Fitting a helical minibinder to an SRPBCC domain protein

A phenylalanine sat on a loop of the target, an SRPBCC domain-containing protein from Bacteroidota, with an aspartate and a tyrosine close by. Around it, an acidic loop and several helical segments made up the rest of the site. The binder was a 66-residue miniprotein with two helices. Every structure and binding outcome here came from a model, and none was measured.

Target sequence: MKTRTLRQTASFTATPKEVYDLLMDSRKHGKLVGGKVTMSRKAGGKFNVFDGYCHGYNIQLVEGKKIVQAWHFAEDGWPEDHFSTCTFTFQKSATGTRLTFVQQGIPDHLVESLKGGWKQYYWEPMKLQLSRK

Starting binder: DDDDDDDNEVLIAILRALMKVLKKQFRFYAERRRRSGGGDAESRFQARVYLFLYFKVNLLVIYLEQ

Folding the sequences together gives this model.
């Protein structure tokens, strides 16, 4: 199967630990996506988002600095036994945090859909959820 | 002090109920798409529409919960 790599960046006014915790805490991640999230905080531990439409497991976790996870998406033409690799890297910036996101192993026909989905369903609402009123 | 938080809680509950309906519609069309082997363009379009609406409503909920 032909696969592609997606690379994106996003900036947040919260600290690297706060951004890391939003993604790794079941309750905070659940608020982000508007539904129940189960998220292990251990390497090798499983996670489930949006009633299993997205699921996978943790590969490497460096508190406040890096998340590497295997992600499966229930999209048309995504093989049931195939996982992409998502790497989230958090760097402190002058105004908060710069996130670098790399997703390797995306089925070629789904790259544009996932590119839009990460921006609309993750980075955009994360900026709002991490902002202060 | 004032009742802004209570008003937001009621609105949030209504919006979350709407999100449940939108998520059910998404799942209905996503499952119909899968049963057709991915060839049902109408079901694929409808699933995308309901997922988009779900997350737009959720953005408003996030805003109100701040």
């Amino acid at each position: 199967m032909k696969t592609r790599t997606l690379r994106q960046t996003a900036s947040f006014t919260a600290t690297p630990k706060e951004v890391y915790d939003l993604l790794m805490d079941s309750r905070k991640h659940g608020k982000l996506v508007g539904g129940k999230v189960t998220m292990s905080r251990k390497a090798g531990g499983k996670f489930n988002v949006f009633d299993g439409y997205c699921h996978g497991y943790n590969i490497q976790l460096v508190e406040g600095k890096k998340i590497v996870q295997a992600w499966h998406f229930a999209e048309d033409g995504w093989p049931e036994d195939h996982f992409s690799t998502c790497t989230f890297t958090f760097q402190k910036s002058a105004t908060g945090t710069r996130l670098t996101f790399v997703q390797q192993g995306i089925p070629d026909h789904l790259v544009e859909s996932l590119k839009g989905g990460w921006k609309q369903y993750y980075w955009e609402p994360m900026k709002l959820q991490l902002s202060r009123k | 002090d004032d009742d802004d938080d209570d008003d937001n809680e009621v609105l949030i509950a209504i919006l979350r109920a709407l999100m449940k309906v939108l998520k059910k519609q998404f799942r209905f069309y996503a499952e119909r798409r899968r049963r057709s082997g991915g060839g049902d363009a109408e079901s694929r379009f409808q699933a995308r529409v309901y997922l988009f609406l779900y997350f737009k409503v959720n953005l408003l909920v996030i805003y109100l919960e701040q």

In the starting model, the binder's first helix lay against target F50, D51 and Y53 and reached the acidic loop at D76. Its second helix ran past target F50 and Y121 to L32 and L128. All substitutions below were made in the binder, and each variant was built on and compared with the baseline, the best design up to that point.

1. The F26Y, F52M, L64G form of the binder was predicted to grip the target far less tightly. Binder F26 had rested against target F50 and Y53, while binder F52 and L64 were peripheral. The variant could not be placed reliably, so its new contacts were unknown. A hydroxyl at an aromatic contact or a flexible glycine in a helix could each be costly, but the effects could not be separated.

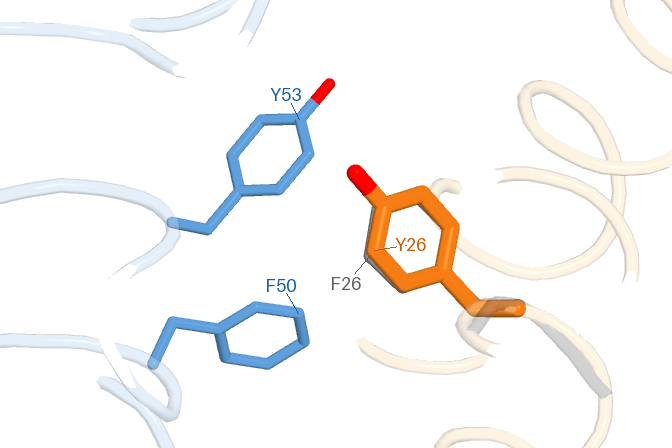
F26Y near target F50 and Y53, laid onto the earlier design's pose, with the old side chain in gray, the new one in orange and target residues in blue. Each close-up shows one of several predicted models, with close polar atoms joined by dashes; some don't hold up in repeat predictions, and the text doesn't count them.

2. The predicted effect of N58Q on affinity was strongly detrimental. Binder N58 had formed a hydrogen bond with the backbone of target L32. Glutamine offers the same amide on a side chain one carbon longer, yet in this sequence it gave no dependable model of the complex, leaving the cause unclear.

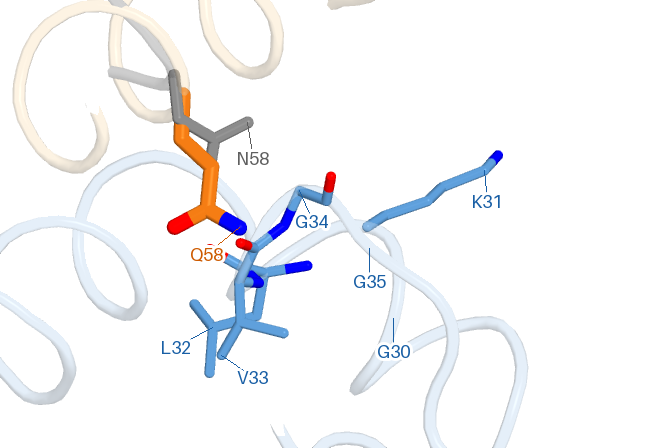
N58Q laid onto the earlier design's pose, beside the target stretch from G30 to G35.

3. Introducing L51K was expected to lower binding. Binder L51 had nestled against target F50 and Y121. The lysine kept the Y121 contact and formed a salt bridge with target E75, but lost F50. In this setting, the new charge pair apparently did not repay the lost hydrophobic contact.

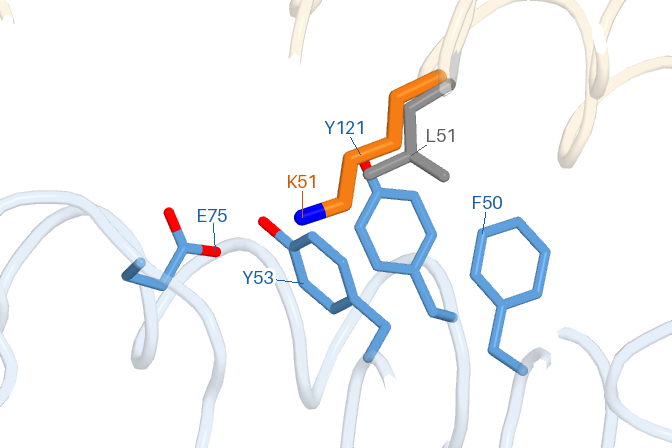
L51K among target F50, Y53, E75 and Y121.

4. N58G greatly destabilized the modelled complex, and no trustworthy placement emerged. Glycine has no side chain to replace the hydrogen bond from binder N58 to the target L32 backbone, and it also tends to loosen helices. Either could have contributed.

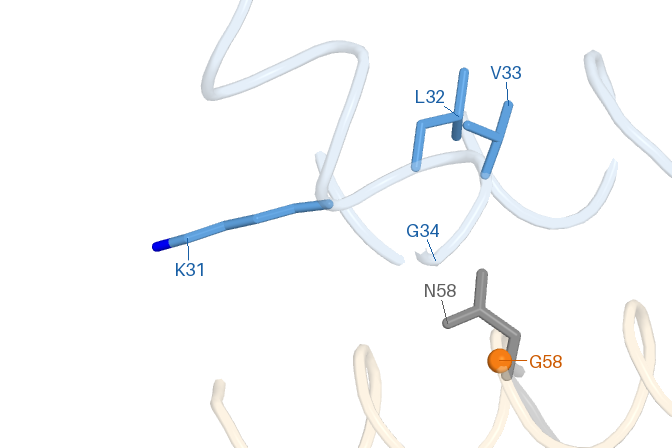
N58G laid onto the earlier design's pose, next to target K31, L32, V33 and G34.

5. The R33A form was predicted to grip the target more tightly, and it became the baseline. Binder R33 had made a salt bridge with target D76 and a hydrogen bond to the target A74 backbone, whereas alanine only grazed D76. The contacts did not explain the gain. Possibly a small, helix-favoring residue suited this spot better than a long, flexible one, especially as binder R44 already paired with D76.

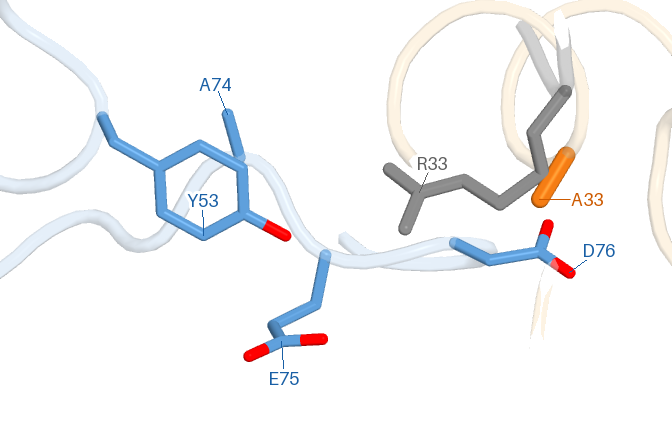
R33A beside target Y53, A74, E75 and D76.

6. Together, R27I, G38P, F52Y and F55E had a strongly detrimental effect on predicted affinity. Binder F55 had touched target V33, F50 and Y121, but glutamate kept only Y121. Binder I27 still met target D51 without arginine's salt bridge, P38 lost a faint contact with target D76, and Y52 stayed peripheral. The salt bridge from binder K56 to target E124 also disappeared. Placing a charge in a hydrophobic patch was a plausible cause, though it was not tested alone.

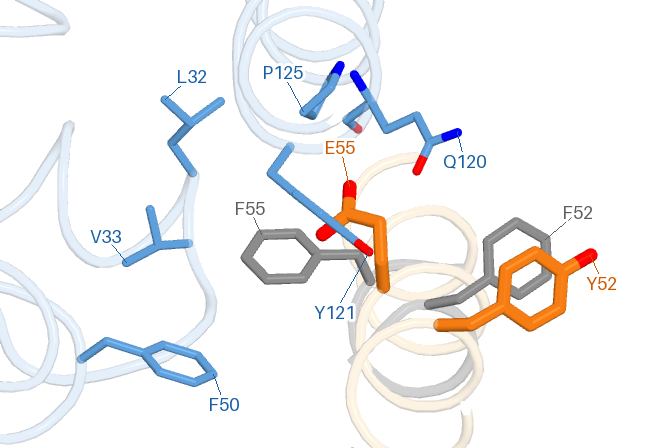
F55E and F52Y with target L32, V33, F50, Q120, Y121 and P125.

7. Introducing N58Y was expected to lower binding sharply. The model found no convincing arrangement for the two proteins. A bulky, rigid ring may have been unable to reproduce the close polar contact between binder N58 and the target backbone at L32.

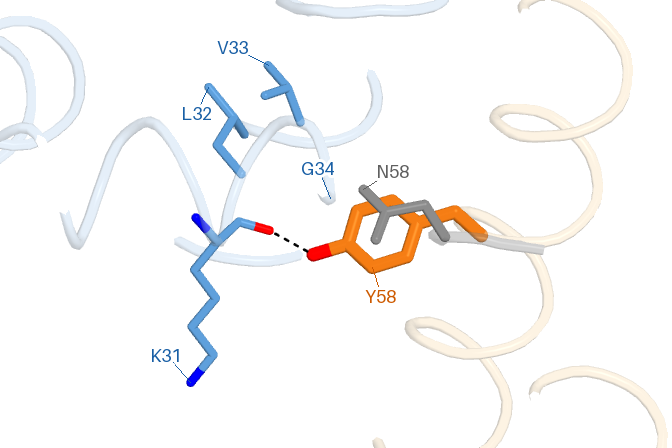
N58Y next to target K31, L32, V33 and G34.

8. The combination of A30N, F52D and E65Q stabilized the modelled complex and was carried forward. Binder A30 had only skimmed target Y53, whereas asparagine formed a hydrogen bond with the target A74 backbone, a partner left behind by R33A. Binder D52, like the phenylalanine before it, lightly touched target Q120 and Y121, and Q65 gave up glutamate's salt bridge with target K31. Elsewhere, binder L51 gained target Y53, while contacts with target G34 thinned and the salt bridge from binder K56 to target E124 was lost. The new hydrogen bond was an attractive explanation, but the credit belonged to the group.

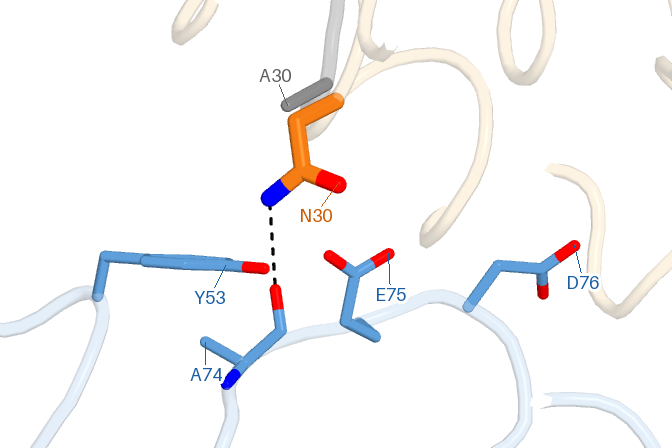
A30N beside target Y53, A74, E75 and D76.

9. The F55Y form was predicted to grip the target far less tightly. Like glutamate earlier, tyrosine kept target Y121 but lost V33 and F50. Farther along the helix, binder Y63 and Q66 lost side-chain contact with target L128. Since the only addition was a hydroxyl, this hydrophobic patch seemed to have little room or tolerance for a polar group.

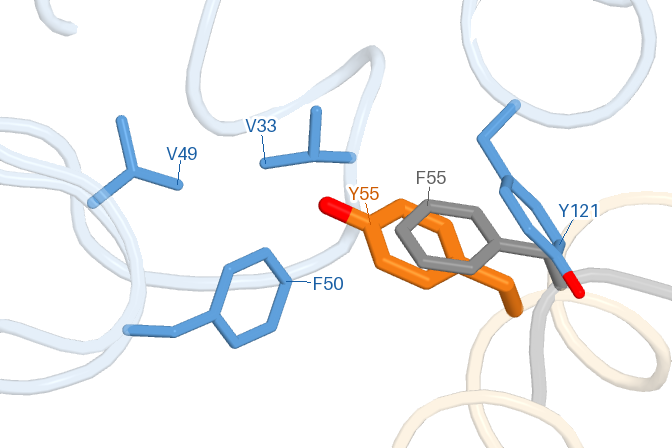
F55Y among target V33, V49, F50 and Y121.

10. No appreciable effect on affinity was expected from E9R, A17E and S43A, and the baseline stayed as it was. None of these binder positions had a lasting contact with the target before or after, which probably explained why even a charge reversal passed unnoticed.

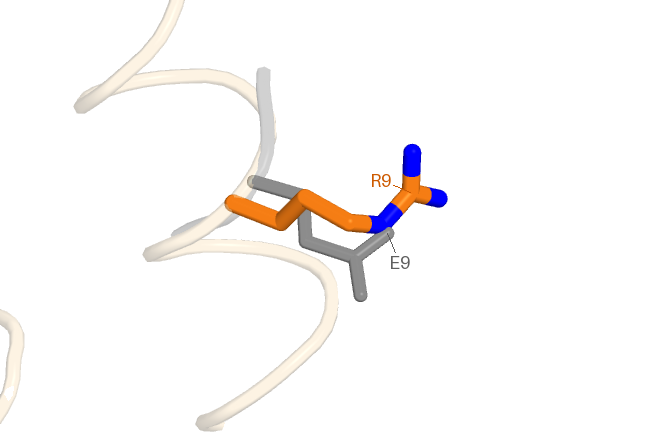
E9R, with no target residue close enough to be drawn.

11. Introducing A33I, R34L and N58R was predicted to lower binding greatly, and the complex could not be modelled with confidence. Binder A33 had been at the fringe of target D76, R34 had lain along target A74, E75 and D76, and N58 had bonded to the target L32 backbone. Removing a positive charge beside an acidic loop and replacing the small amide were both plausible costs, but neither was isolated.

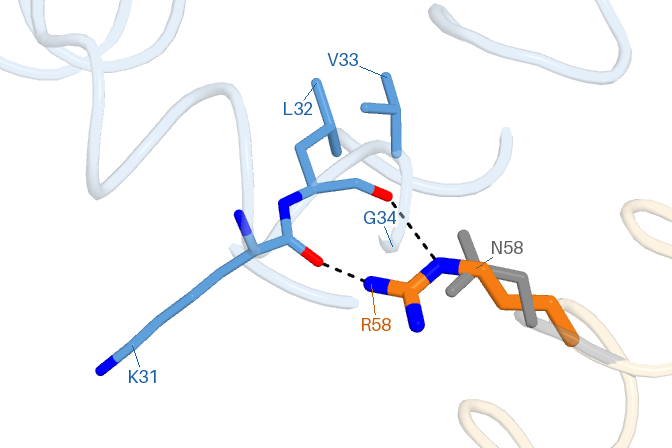
N58R next to target K31, L32, V33 and G34.

12. L51K, now made on the updated baseline, left the predicted stability of the complex about unchanged and was not kept. Lysine again lost target F50, retained Y121 and paired with E75. This time it also stayed against target Y53 and formed a hydrogen bond with it, while binder M19 regained target G34. These extras may have offset the loss, suggesting that the price of a substitution depended on the surrounding sequence.

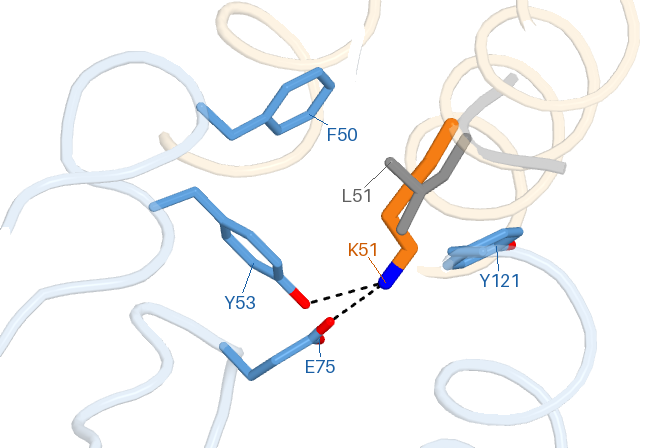
L51K with target F50, Y53, E75 and Y121.

13. The M19P, G37P, R44S, I62V form was predicted to grip the target far less tightly, with no reliable placement to inspect. Binder M19 and G37 had been marginal contacts, but proline at 19 risked breaking the first helix. Serine could not keep the salt bridge from binder R44 to target D76, and valine shortened a side chain that had lain against target L32, L128 and Q129. Any of these could have mattered.

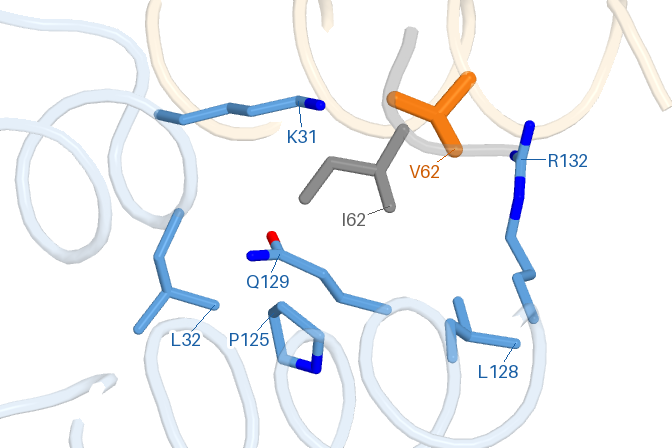
I62V among target K31, L32, P125, L128, Q129 and R132.

14. The predicted effect of R16Q, M19Q, R27F and N58Q on affinity was beneficial, and all four entered the baseline. Binder F27 traded arginine's salt bridge with target D51 for broader contact with F50, D51 and Y53. Binder Q58 formed a hydrogen bond with the backbone of target K31 instead of L32 and leaned on V33, and binder Q65 came to rest against target K31. Binder Q16 and Q19 made no persistent contacts. N58Q alone had fared very badly in the starting sequence, so its acceptance evidently depended on other changes. The added aromatic contact may have helped, but R27F was never tested by itself.

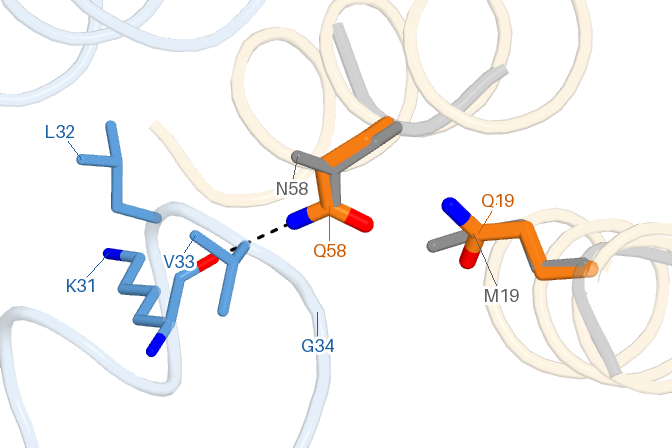
N58Q and M19Q, with target K31, L32, V33 and G34.

15. Introducing A33W, R34K, L59H and Y63F was expected to lower binding. Binder W33 pressed against target D76, which alanine had only brushed. The other three kept their partners: K34 the target's acidic loop, H59 target E124 and P125, and F63 target L128. However, binder R44 lost its salt bridge with target D76. The large tryptophan may have disturbed that pairing, though the other substitutions could also have contributed.

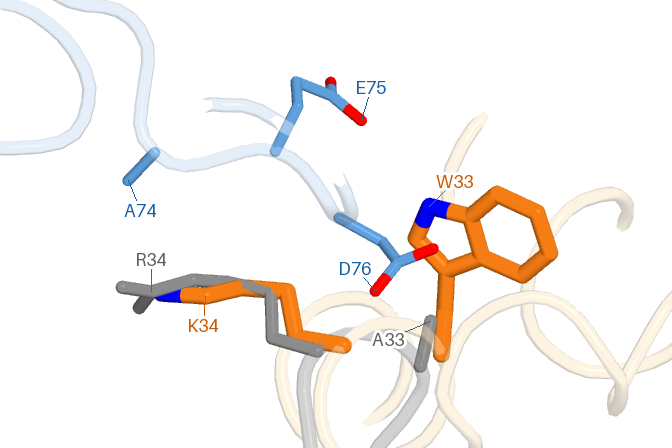
R34K and A33W beside target A74, E75 and D76.

16. Q58M severely destabilized the predicted complex, leaving no credible model of its contacts. Methionine is close to glutamine in size but lacks the amide through which binder Q58 had bonded to the target K31 backbone. The result suggested that this position needed a hydrogen bond donor as well as a suitable shape.

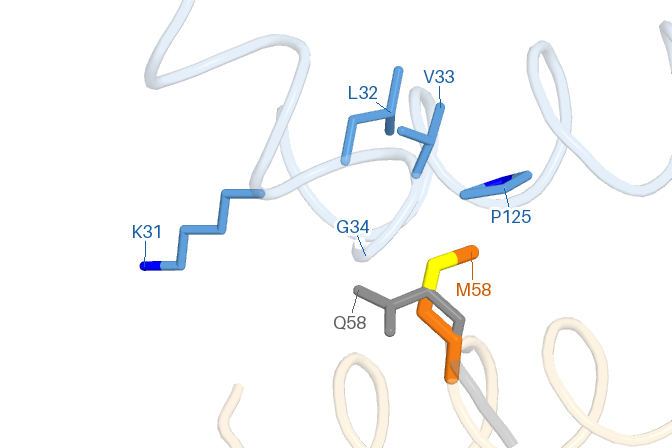
Q58M near target K31, L32, V33, G34 and P125.

17. The Q25R, V61I, I62L form was predicted to grip the target about as tightly as the baseline, and was not adopted. Binder positions 25 and 61 stayed clear of the target. Binder L62 kept target L32 and L128 and exchanged Q129 for K31 and P125. Nearby, binder Q66 gained a hydrogen bond with target S131, while binder Y63 and Q65 lost their contacts. The gains and losses appeared to balance.

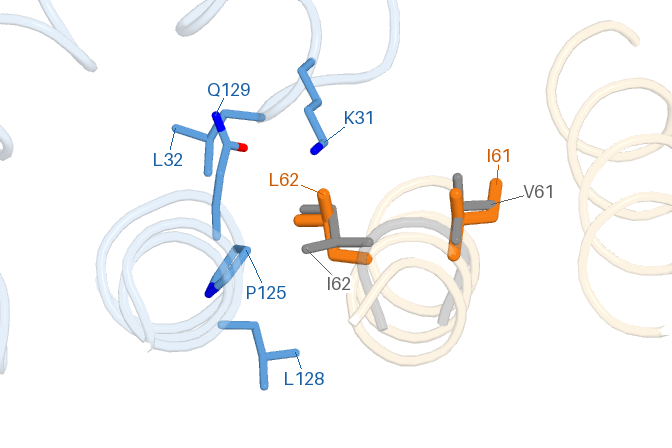
I62L and V61I, with target K31, L32, P125, L128 and Q129.

18. The computed effect of Y54R, L59K, Y63N and Q65M on affinity was strongly detrimental, and the binder could not be positioned with any certainty. Binder Y54 had both touched target F50 and formed hydrogen bonds with the backbone of V33 and G34. Binder L59 had covered target E124 and P125, Y63 had met target L128, and Q65 target K31. Replacing three largely hydrophobic contacts with charged or polar groups probably removed too much at once, although no single substitution could be blamed.

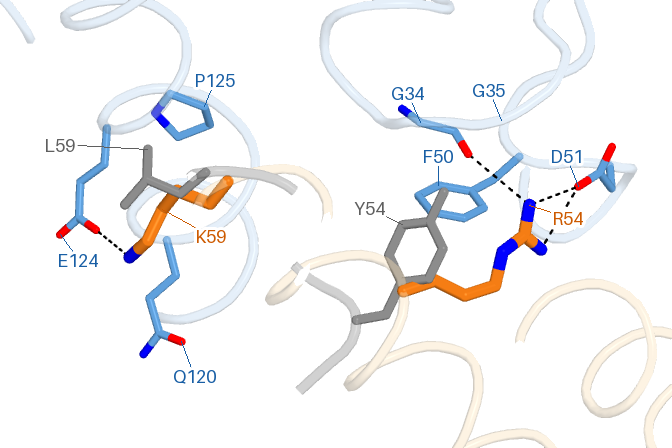
Y54R and L59K, with target G34, G35, F50, D51, Q120, E124 and P125.

The best design overall was variant 14, which carried R16Q, M19Q, R27F, A30N, R33A, F52D, N58Q and E65Q. It was predicted to bind far better than the starting design, and its interface was modelled with confidence.

Final binder: DDDDDDDNEVLIAILQALQKVLKKQFFFYNERARRSGGGDAESRFQARVYLDLYFKVQLLVIYLQQ

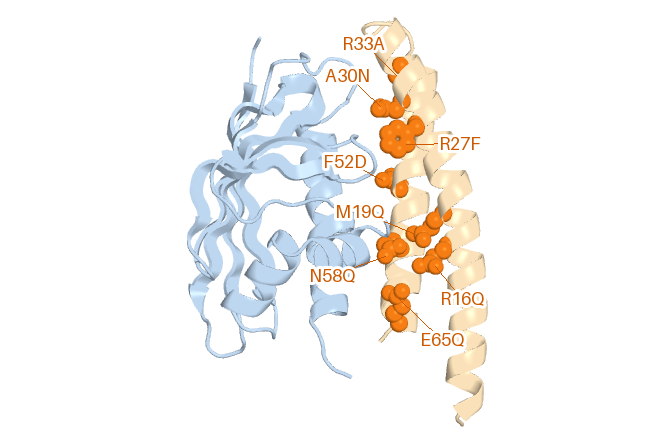
The whole final complex, with the target in pale blue, the binder in pale orange and the side chains that differ from the start as orange spheres.

The predictions favored a hydrophobic core around target F50, Y53 and Y121, supplied by binder F26, F27, L51, Y54 and F55. The clearest preference was for phenylalanine at 55, where even tyrosine was very costly. Leucine was the safer choice at 51, since lysine at best matched it. At the edge of this core, binder K23 paired with target D51, and binder D52 formed a hydrogen bond with target Y121 in the final model.

The target's backbone offered polar anchors, with A74 met by binder N30, V33 and G34 by binder Y54, and K31 by binder Q58. At 58 the models favored an amide, with glutamine succeeding only alongside other changes. Glycine, tyrosine and methionine each fared very badly there, as did a variant containing arginine.

At the target's acidic loop, the preferred design kept binder R34, R44 and R48 against E75 and D76, with a small alanine at 33. At the other end, it placed binder L59, I62 and Y63 over target P125, L32 and L128, and leucine appeared acceptable at 62. The predictions argued against polar groups at 55 and, less directly, against helix-breaking residues or stripping away several hydrophobic contacts together. They also gave little reason to chase salt bridges for their own sake, since every predicted improvement gave one up.